# Fitting a minibinder to phosphoribosylglycinamide formyltransferase 1

A tryptophan, the only one in the target sequence, sits in a loop at a binding site that also spans helices and strands. The target was phosphoribosylglycinamide formyltransferase 1 from Actinomycetota, possibly just one domain of it, and the binder was a 66-residue miniprotein. Every structure and outcome here was computed, and none came from an assay.

Target sequence: MRIAVLASGSGTILQAMIEASIPIQLVVTDRQCTAETIATHNNITLIRVERNSYGKDFDRDTYTCEVRDALIDHKIDLIAMAGFGTILNKPIYDDFSNRILNTHPSLLPSFPGWHAVEEALEYGVK

Starting binder: QIPTGAEWLEDILKKRGLSIEEFEKRSKKKASRRFIESVKAIFENFKNPEDREIFQKIIEVVLDAQ

This is the structural model for those sequences.
Amino acid sequence: MRIAVLASGSGTILQAMIEASIPIQLVVTDRQCTAETIATHNNITLIRVERNSYGKDFDRDTYTCEVRDALIDHKIDLIAMAGFGTILNKPIYDDFSNRILNTHPSLLPSFPGWHAVEEALEYGVK
Amino acid sequence: QIPTGAEWLEDILKKRGLSIEEFEKRSKKKASRRFIESVKAIFENFKNPEDREIFQKIIEVVLDAQ
Repeated sequence: MRIAVLASGSGTILQAMIEASIPIQLVVTDRQCTAETIATHNNITLIRVERNSYGKDFDRDTYTCEVRDALIDHKIDLIAMAGFGTILNKPIYDDFSNRILNTHPSLLPSFPGWHAVEEALEYGVK
Repeated sequence: QIPTGAEWLEDILKKRGLSIEEFEKRSKKKASRRFIESVKAIFENFKNPEDREIFQKIIEVVLDAQ
């Protein structure tokens, strides 16, 4: 099983997974953050997929495809979403069906595109 | 012999003094239901015992972080 961790912040879950001797092949970040330092200190491959925009002009579909392609290139079997700050949409869920674990049982992002409206209604998000 | 995803998750929770029902009560109900369904689906997708052992360690880390 080849595991990737997606993180944007402190990397608390990433650190706990490392301490439990869980094999992690890839860390993907969307920004400079402490999770990057944790990855490099533990000799885990790090890929930062930076956003070009944090505004309404953000091309989420293209961004999601870049993240997805990195995961495919590293032959990832399971994605652990561990505090990833960018909402991902349909392209990654299509290619990683039943292979994405949200490690924080909080509410999903409210509206990541058209698909998020249906998911928000299912989850009962506000 | 080979458990379902529901039986597998119930056993993990039982070692922590929980049932699936109690886990749902202790967390935001809709988020916990999604987590449970995702865990079951992933378990059924990865049938290799070695992969399931790794997946169990991940679930235990996530539960202990709650």

The starting binder met the target mainly through its third and fourth helices. Its Phe35, Ile42 and Ile59 lay against target Leu101, while its Ile58 and Val61 reached target Met17. The target's tryptophan, Trp114, had no steady partner. Each mutant was made from the best design so far and compared with it.

## Helix 3 and its neighbors

The first mutant was F46L+I59L. Binder Phe46, in the loop after helix 3, had covered target Met1, Asp77, Leu78 and Arg99, and Ile59 in helix 4 had touched target Leu101. The pair was expected to leave the complex about as strong as before, and was not kept. Leu46 reached only target Met1, Leu59 had no steady partner, and binder Asp51 lost its hydrogen bond to the Met1 backbone. The contacts do not explain why these losses were tolerated.

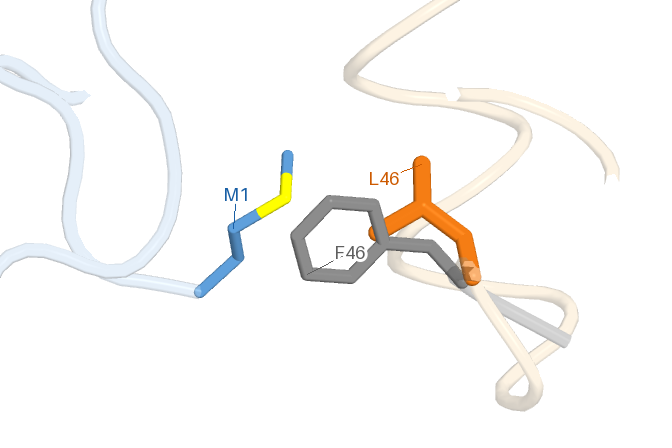
F46L near target Met1, with the old binder laid onto the new pose; in all close-ups the old side chain is gray, the new one orange and the target's residues blue. Dashes in these pictures mark polar contacts in a single prediction; only those that persist from model to model count as bonds in the text.

E37D shortened a helix 3 glutamate that had no lasting contact with the target. Swapping it in gave an equally good predicted binder, and it was set aside. The binder settled somewhat differently, but Asp37 found no partner either.

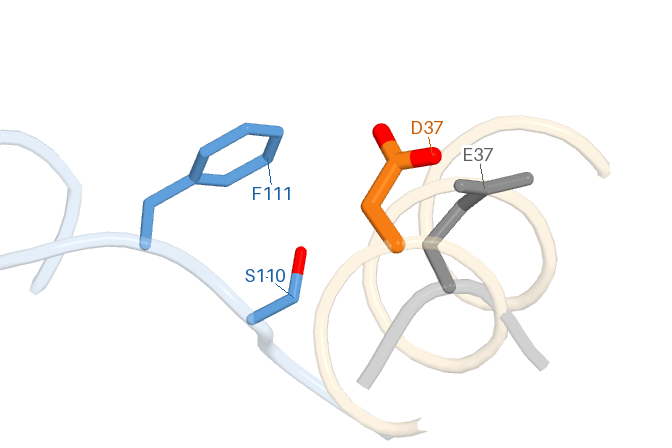
E37D with target Ser110 and Phe111.

K30R exchanged one positive side chain for another at a second unengaged position in helix 3. Between this mutant and the starting design, the prediction favored neither, so Lys30 stayed. Arg30 remained free, while the binder moved and its Ser38 lost a hydrogen bond to the backbone of target Ile100.

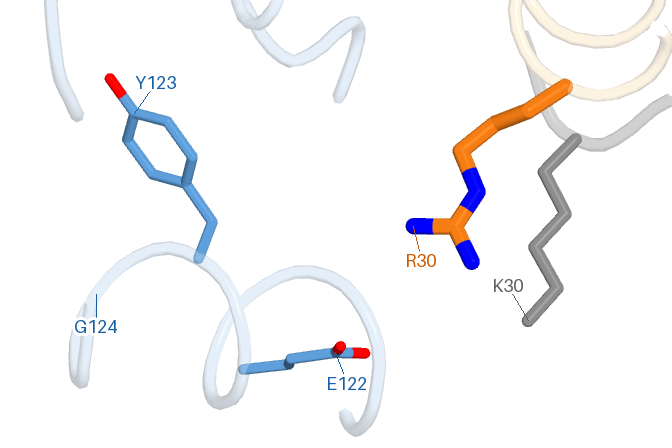
K30R with target Glu122, Tyr123 and Gly124.

S27H+S38Q altered Ser27, a loop residue with no steady partner, and Ser38, the helix 3 residue bonded to the target's Ile100 backbone. Against the starting design, predicted binding was stronger, and this became the best design so far. The binder repositioned, with His27 against target Leu107. Gln38 hydrogen-bonded to the backbones of target Ile100 and Asn102 and lay along Leu101. A glutamine amide can both donate and accept hydrogen bonds, which plausibly suits a strand edge, but neither mutation was tested alone.

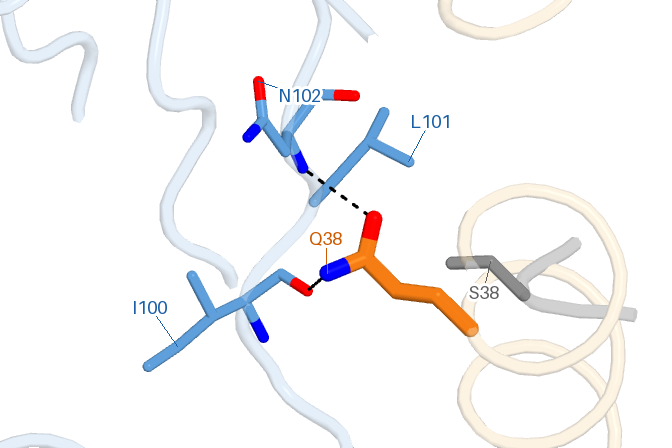
S38Q with target Ile100, Leu101 and Asn102.

## Around the target's leucines

I42M replaced a branched helix 3 side chain that had rested on target Leu78 and Leu101. With it, modelled binding weakened, and Ile42 was retained. Met42 kept both partners and added target Asn98, Arg99 and Ile100, yet binder Phe35, Gln38 and Ala41 each lost a contact. The longer, more flexible methionine may have gained its reach at its neighbors' expense.

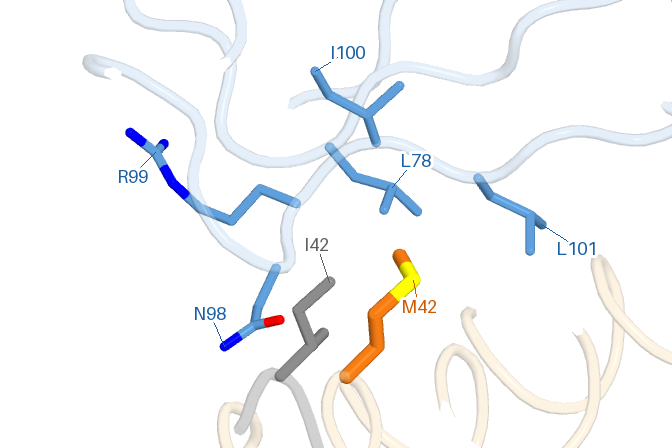
I42M with target Leu78, Asn98, Arg99, Ile100 and Leu101.

F55L removed a helix 4 ring that had lain against target Leu78. It appeared unfavorable to predicted binding and was dropped. Leu55 touched target Met1 instead, and binder Asp51, Ile58 and Val61 each lost an interaction, although binder Arg34 gained a salt bridge to target Glu119. Leucine was probably too small to fill the ring's space.

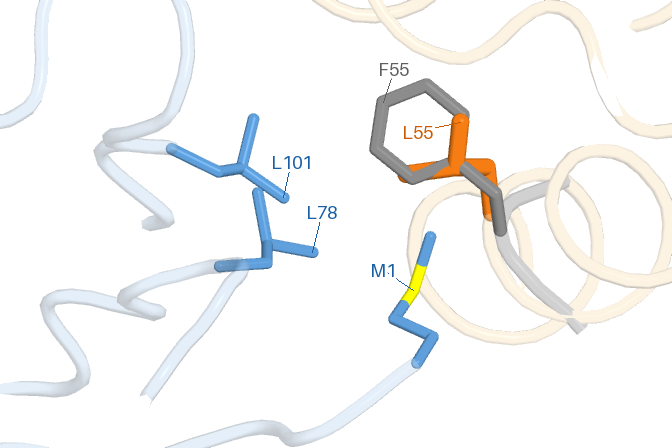
F55L with target Met1, Leu78 and Leu101.

F35W enlarged the helix 3 ring that had touched target Leu101. It was expected to strengthen the complex and was carried forward. Trp35 spread across target Leu101, Asn102 and Pro105 and hydrogen-bonded to the Asn102 backbone. Binder Phe23 also reached target Pro105, and His27 bonded to target Ser106. The indole likely helped by offering both a broad nonpolar face and an NH donor, which phenylalanine lacks.

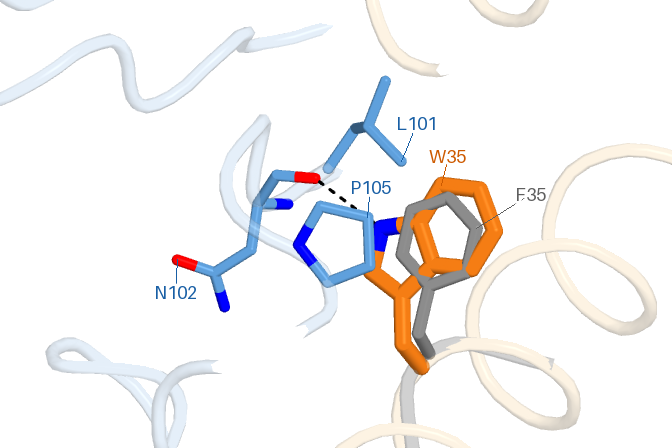
F35W with target Leu101, Asn102 and Pro105, the old binder laid onto the new pose.

W35T+Q66L changed that tryptophan along with the binder's terminal glutamine, which had touched target Pro105. The swap left a far weaker predicted binder and was discarded. Thr35 only grazed target Pro105, and Leu66 only grazed target Thr103. The binder shifted, and its Phe23, His27 and Ala31 lost interactions with target Pro105 and Ser106. Losing the indole was the likely main cause, though Q66L may have contributed.

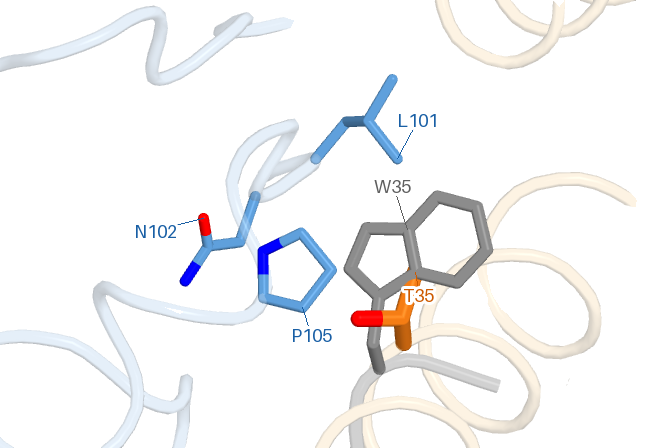
W35T with target Leu101, Asn102 and Pro105.

## The rim of the interface

Q1N+R34A changed the binder's first residue, which had no steady partner, and Arg34 in helix 3, which had merely brushed target Pro109. Neither this mutant nor the best design so far was predicted to bind better, so the pair was left out. Asn1 stayed free and Ala34 skimmed target Leu108. Apparently there had been little to lose.

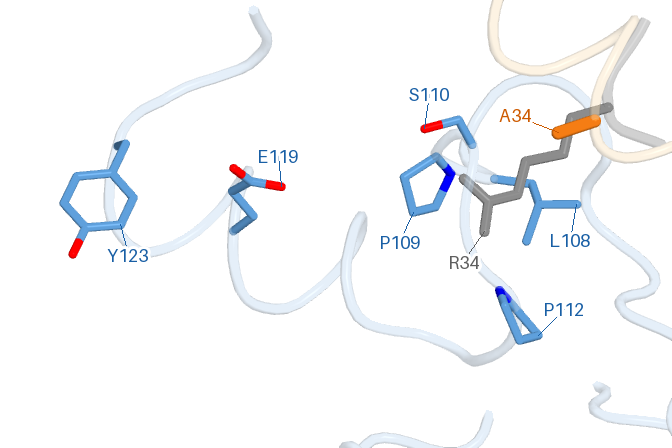
R34A with target Leu108, Pro109, Ser110, Pro112, Glu119 and Tyr123.

K57A+A65H lay in helix 4, where Lys57 had rested on target Ile22 and Ala65 had just reached target Ile13. Compared with the best design so far, computed binding was equivalent, and neither mutation was adopted. Ala57 still touched target Ile22, suggesting that this contact did not need a long side chain. His65 met target Ile13 and Ala16, and binder Ala31 moved from target Ser106 to Leu108.

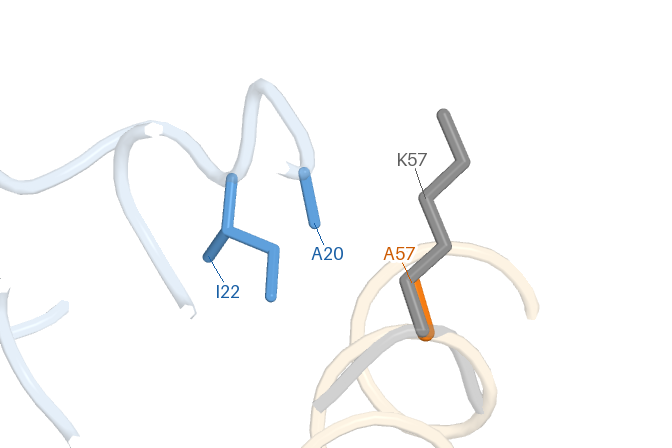
K57A with target Ala20 and Ile22.

S32G removed a small helix 3 side chain that had lightly touched target Pro105. With it, predicted binding improved, making this the best design so far. Gly32 was still only in slight contact, but binder His27 now reached target Pro105 and Arg34 lay against target Trp114. Glycine usually costs helix stability, but here it may have let its neighbors settle closer to the target's loop.

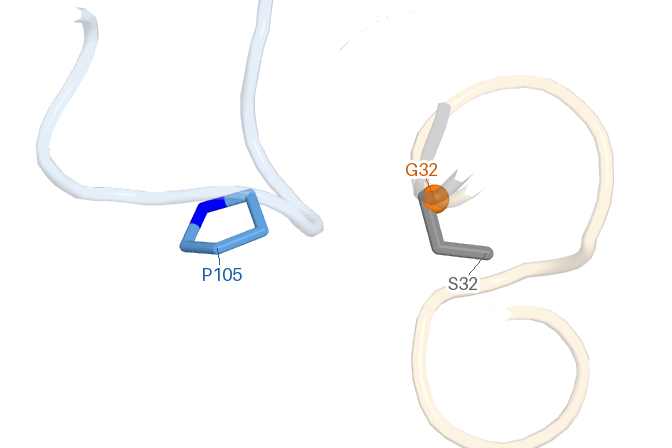
S32G with target Pro105.

A65H was then tried alone, again replacing the alanine that grazed target Ile13. It seemed inconsequential for modelled binding and was not kept. His65 once more met target Ile13 and Ala16, and binder Gln66 bonded to the backbone of target Thr103, while Arg34 left target Trp114. Extra contact at this end of helix 4 brought no evident benefit.

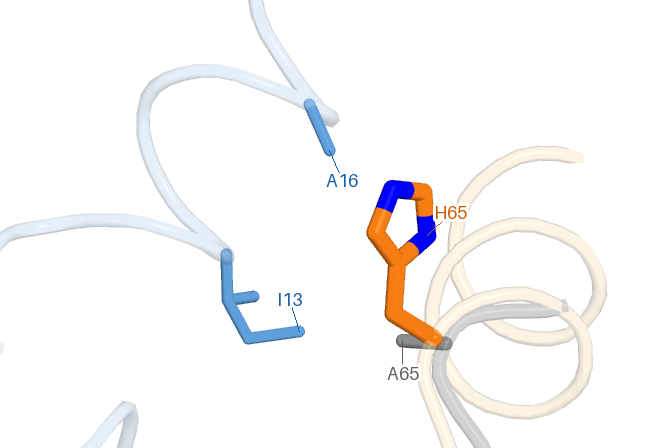
A65H with target Ile13 and Ala16.

R34A was also tried alone, now that Arg34 lay on target Trp114 and formed a salt bridge with target Glu119. The mutation was expected to leave the strength of the complex unchanged, and the arginine stayed. Ala34 touched target Leu108, as did binder Trp35 and Gln38. Those contacts may have compensated, or the salt bridge may have been worth little, as is common where water competes for the charges.

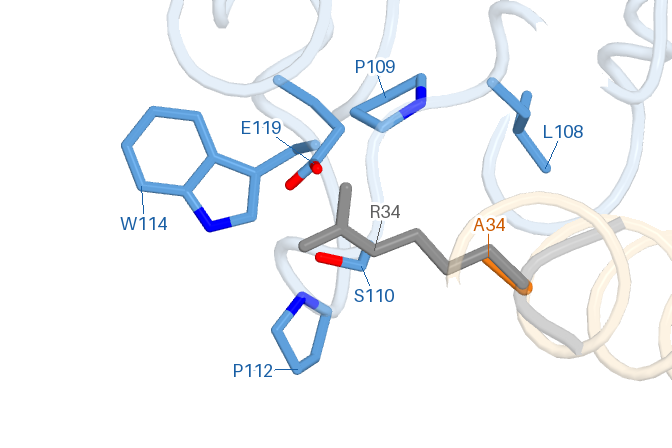
R34A with target Leu108, Pro109, Ser110, Pro112, Trp114 and Glu119.

## Along helices 3 and 4

F55N put a small amide in place of the ring resting on target Leu78. The exchange produced a much weaker predicted binder and was rejected. Like Leu55, Asn55 touched target Met1 instead, and binder Asp51 lost its backbone hydrogen bond there. Binder Arg34 and Ile42 also lost contacts. Asparagine probably both underfilled the space and brought a polar group into greasy surroundings, which would explain a larger penalty than leucine's.

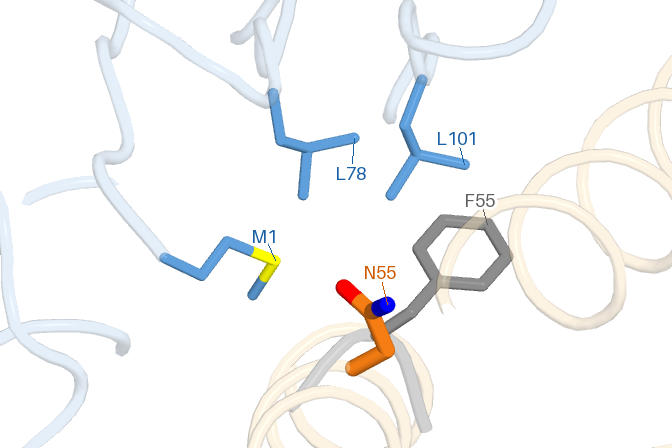
F55N with target Met1, Leu78 and Leu101.

I58L moved the branch point of a helix 4 side chain that had touched target Ile3, Met17 and Ile22. Of the mutant and the best design so far, neither was the better predicted binder, so Ile58 remained. Leu58 kept target Met17 and Ile22 and traded Ile3 for Leu101. This nonpolar patch seemed to accept either shape.

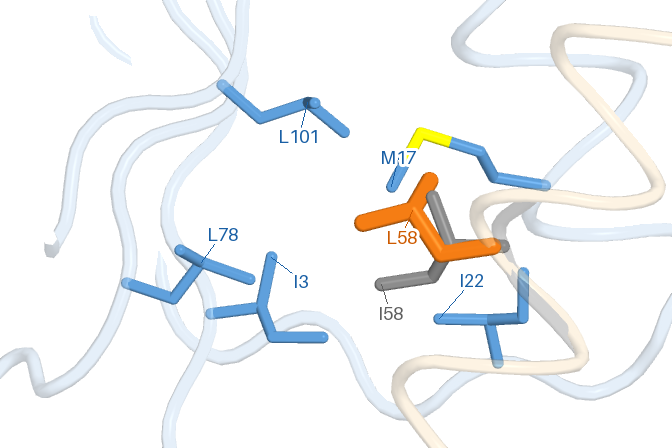
I58L with target Ile3, Met17, Ile22, Leu78 and Leu101.

R26Y+V61S changed Arg26 in helix 2, which had grazed target Ser106, and Val61 in helix 4, which had covered target Ala16 and Met17. Against the best design so far, computed binding was weaker, and the pair was dropped. Tyr26 had no steady partner, Ser61 kept only target Met17, and binder Val62 and Gln66 came away from target Pro105. A small polar residue plausibly suited this nonpolar helix face poorly, but the two mutations were not separated.

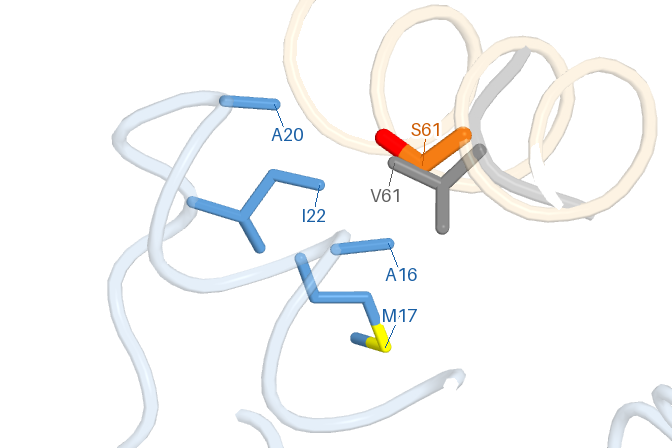
V61S with target Ala16, Met17, Ala20 and Ile22, the old binder laid onto the new pose.

R33K+E37D altered two helix 3 residues without lasting target contacts. With them, predicted binding held steady, and they were not adopted. Both replacements kept the original charge and stayed clear of the target, and the loss of binder Arg34's contact with target Trp114 had no evident cost.

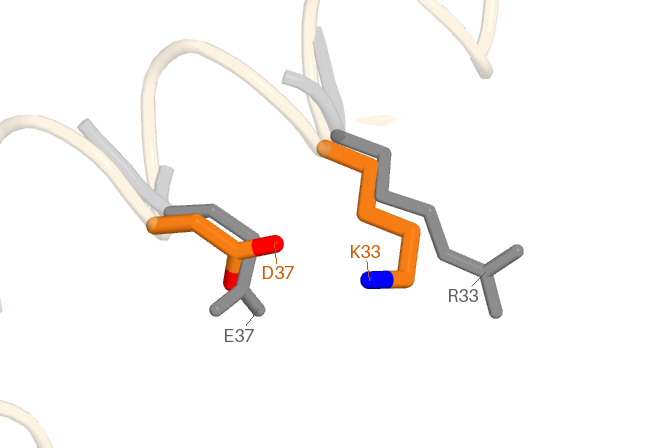
E37D and R33K, with no target residue close enough to be drawn.

A41G+D51S changed Ala41 in helix 3, lightly touching target Asn98, and Asp51 in helix 4, which lay against target Met1 and bonded to its backbone. The pair appeared inconsequential for predicted binding and was set aside. Gly41 still brushed target Asn98, and Ser51 touched target Met1 without the hydrogen bond. That bond therefore seemed dispensable, and unlikely by itself to explain the earlier results at position 55.

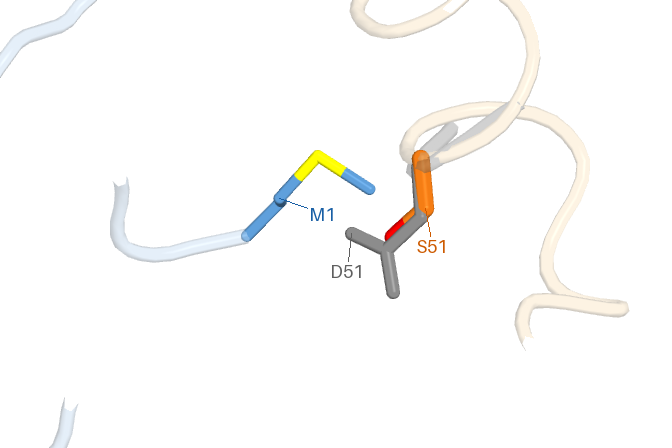
D51S with target Met1.

F55Y added a hydroxyl to the ring lying on target Leu78. It was expected to leave the complex about equally strong, and Phe55 was retained. Tyr55 preserved the Leu78 contact that leucine and asparagine had both lost, suggesting that the ring mattered and the hydroxyl was simply tolerated.

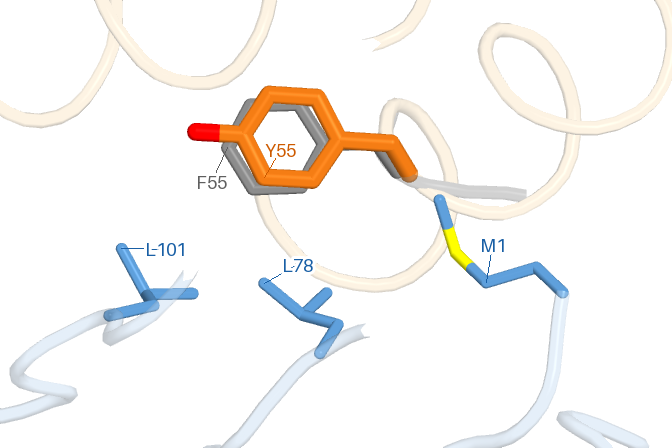
F55Y with target Met1, Leu78 and Leu101.

## What this target wants from a binder

The best design overall carried S27H+S32G+F35W+S38Q. It was predicted to bind far better than the starting design, and its interface was modelled with confidence.

Final binder: QIPTGAEWLEDILKKRGLSIEEFEKRHKKKAGRRWIEQVKAIFENFKNPEDREIFQKIIEVVLDAQ

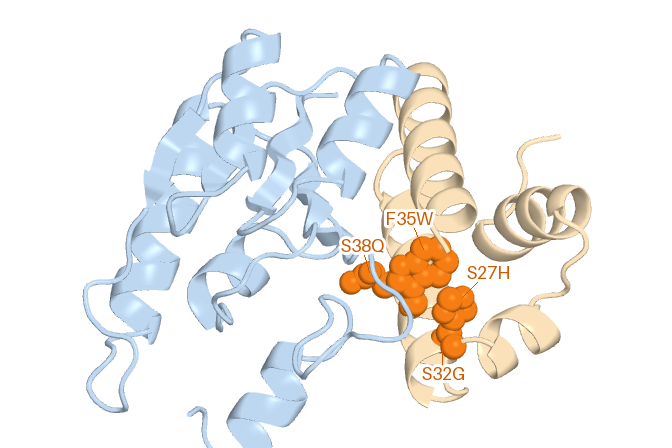
The whole final complex, with the target pale blue, the binder pale orange and the side chains that differ from the start as orange spheres.

The predictions favored a nonpolar core around target Leu78 and Leu101. Binder position 55 needed an aromatic ring, either phenylalanine or tyrosine, and position 42 did better with isoleucine than methionine. Position 58 accepted isoleucine or leucine. Valine at 61 looked worth keeping, although it was only changed as part of a pair.

Along the target's stretch from Ile100 to Ser106, the predictions favored tryptophan at binder position 35, combining nonpolar cover with a backbone hydrogen bond, and glycine over serine at 32. Glutamine at 38 and histidine at 27 were favored together, with their individual shares unknown.

The changes to avoid, by these predictions, were a smaller side chain at 55, especially a polar one, methionine at 42, and probably small polar residues at 35 or 61. Conservative swaps at 30, 33 and 37 and added bulk at 65 offered nothing. Even binder Arg34's interactions with target Trp114 and Glu119 could be given up without a predicted loss.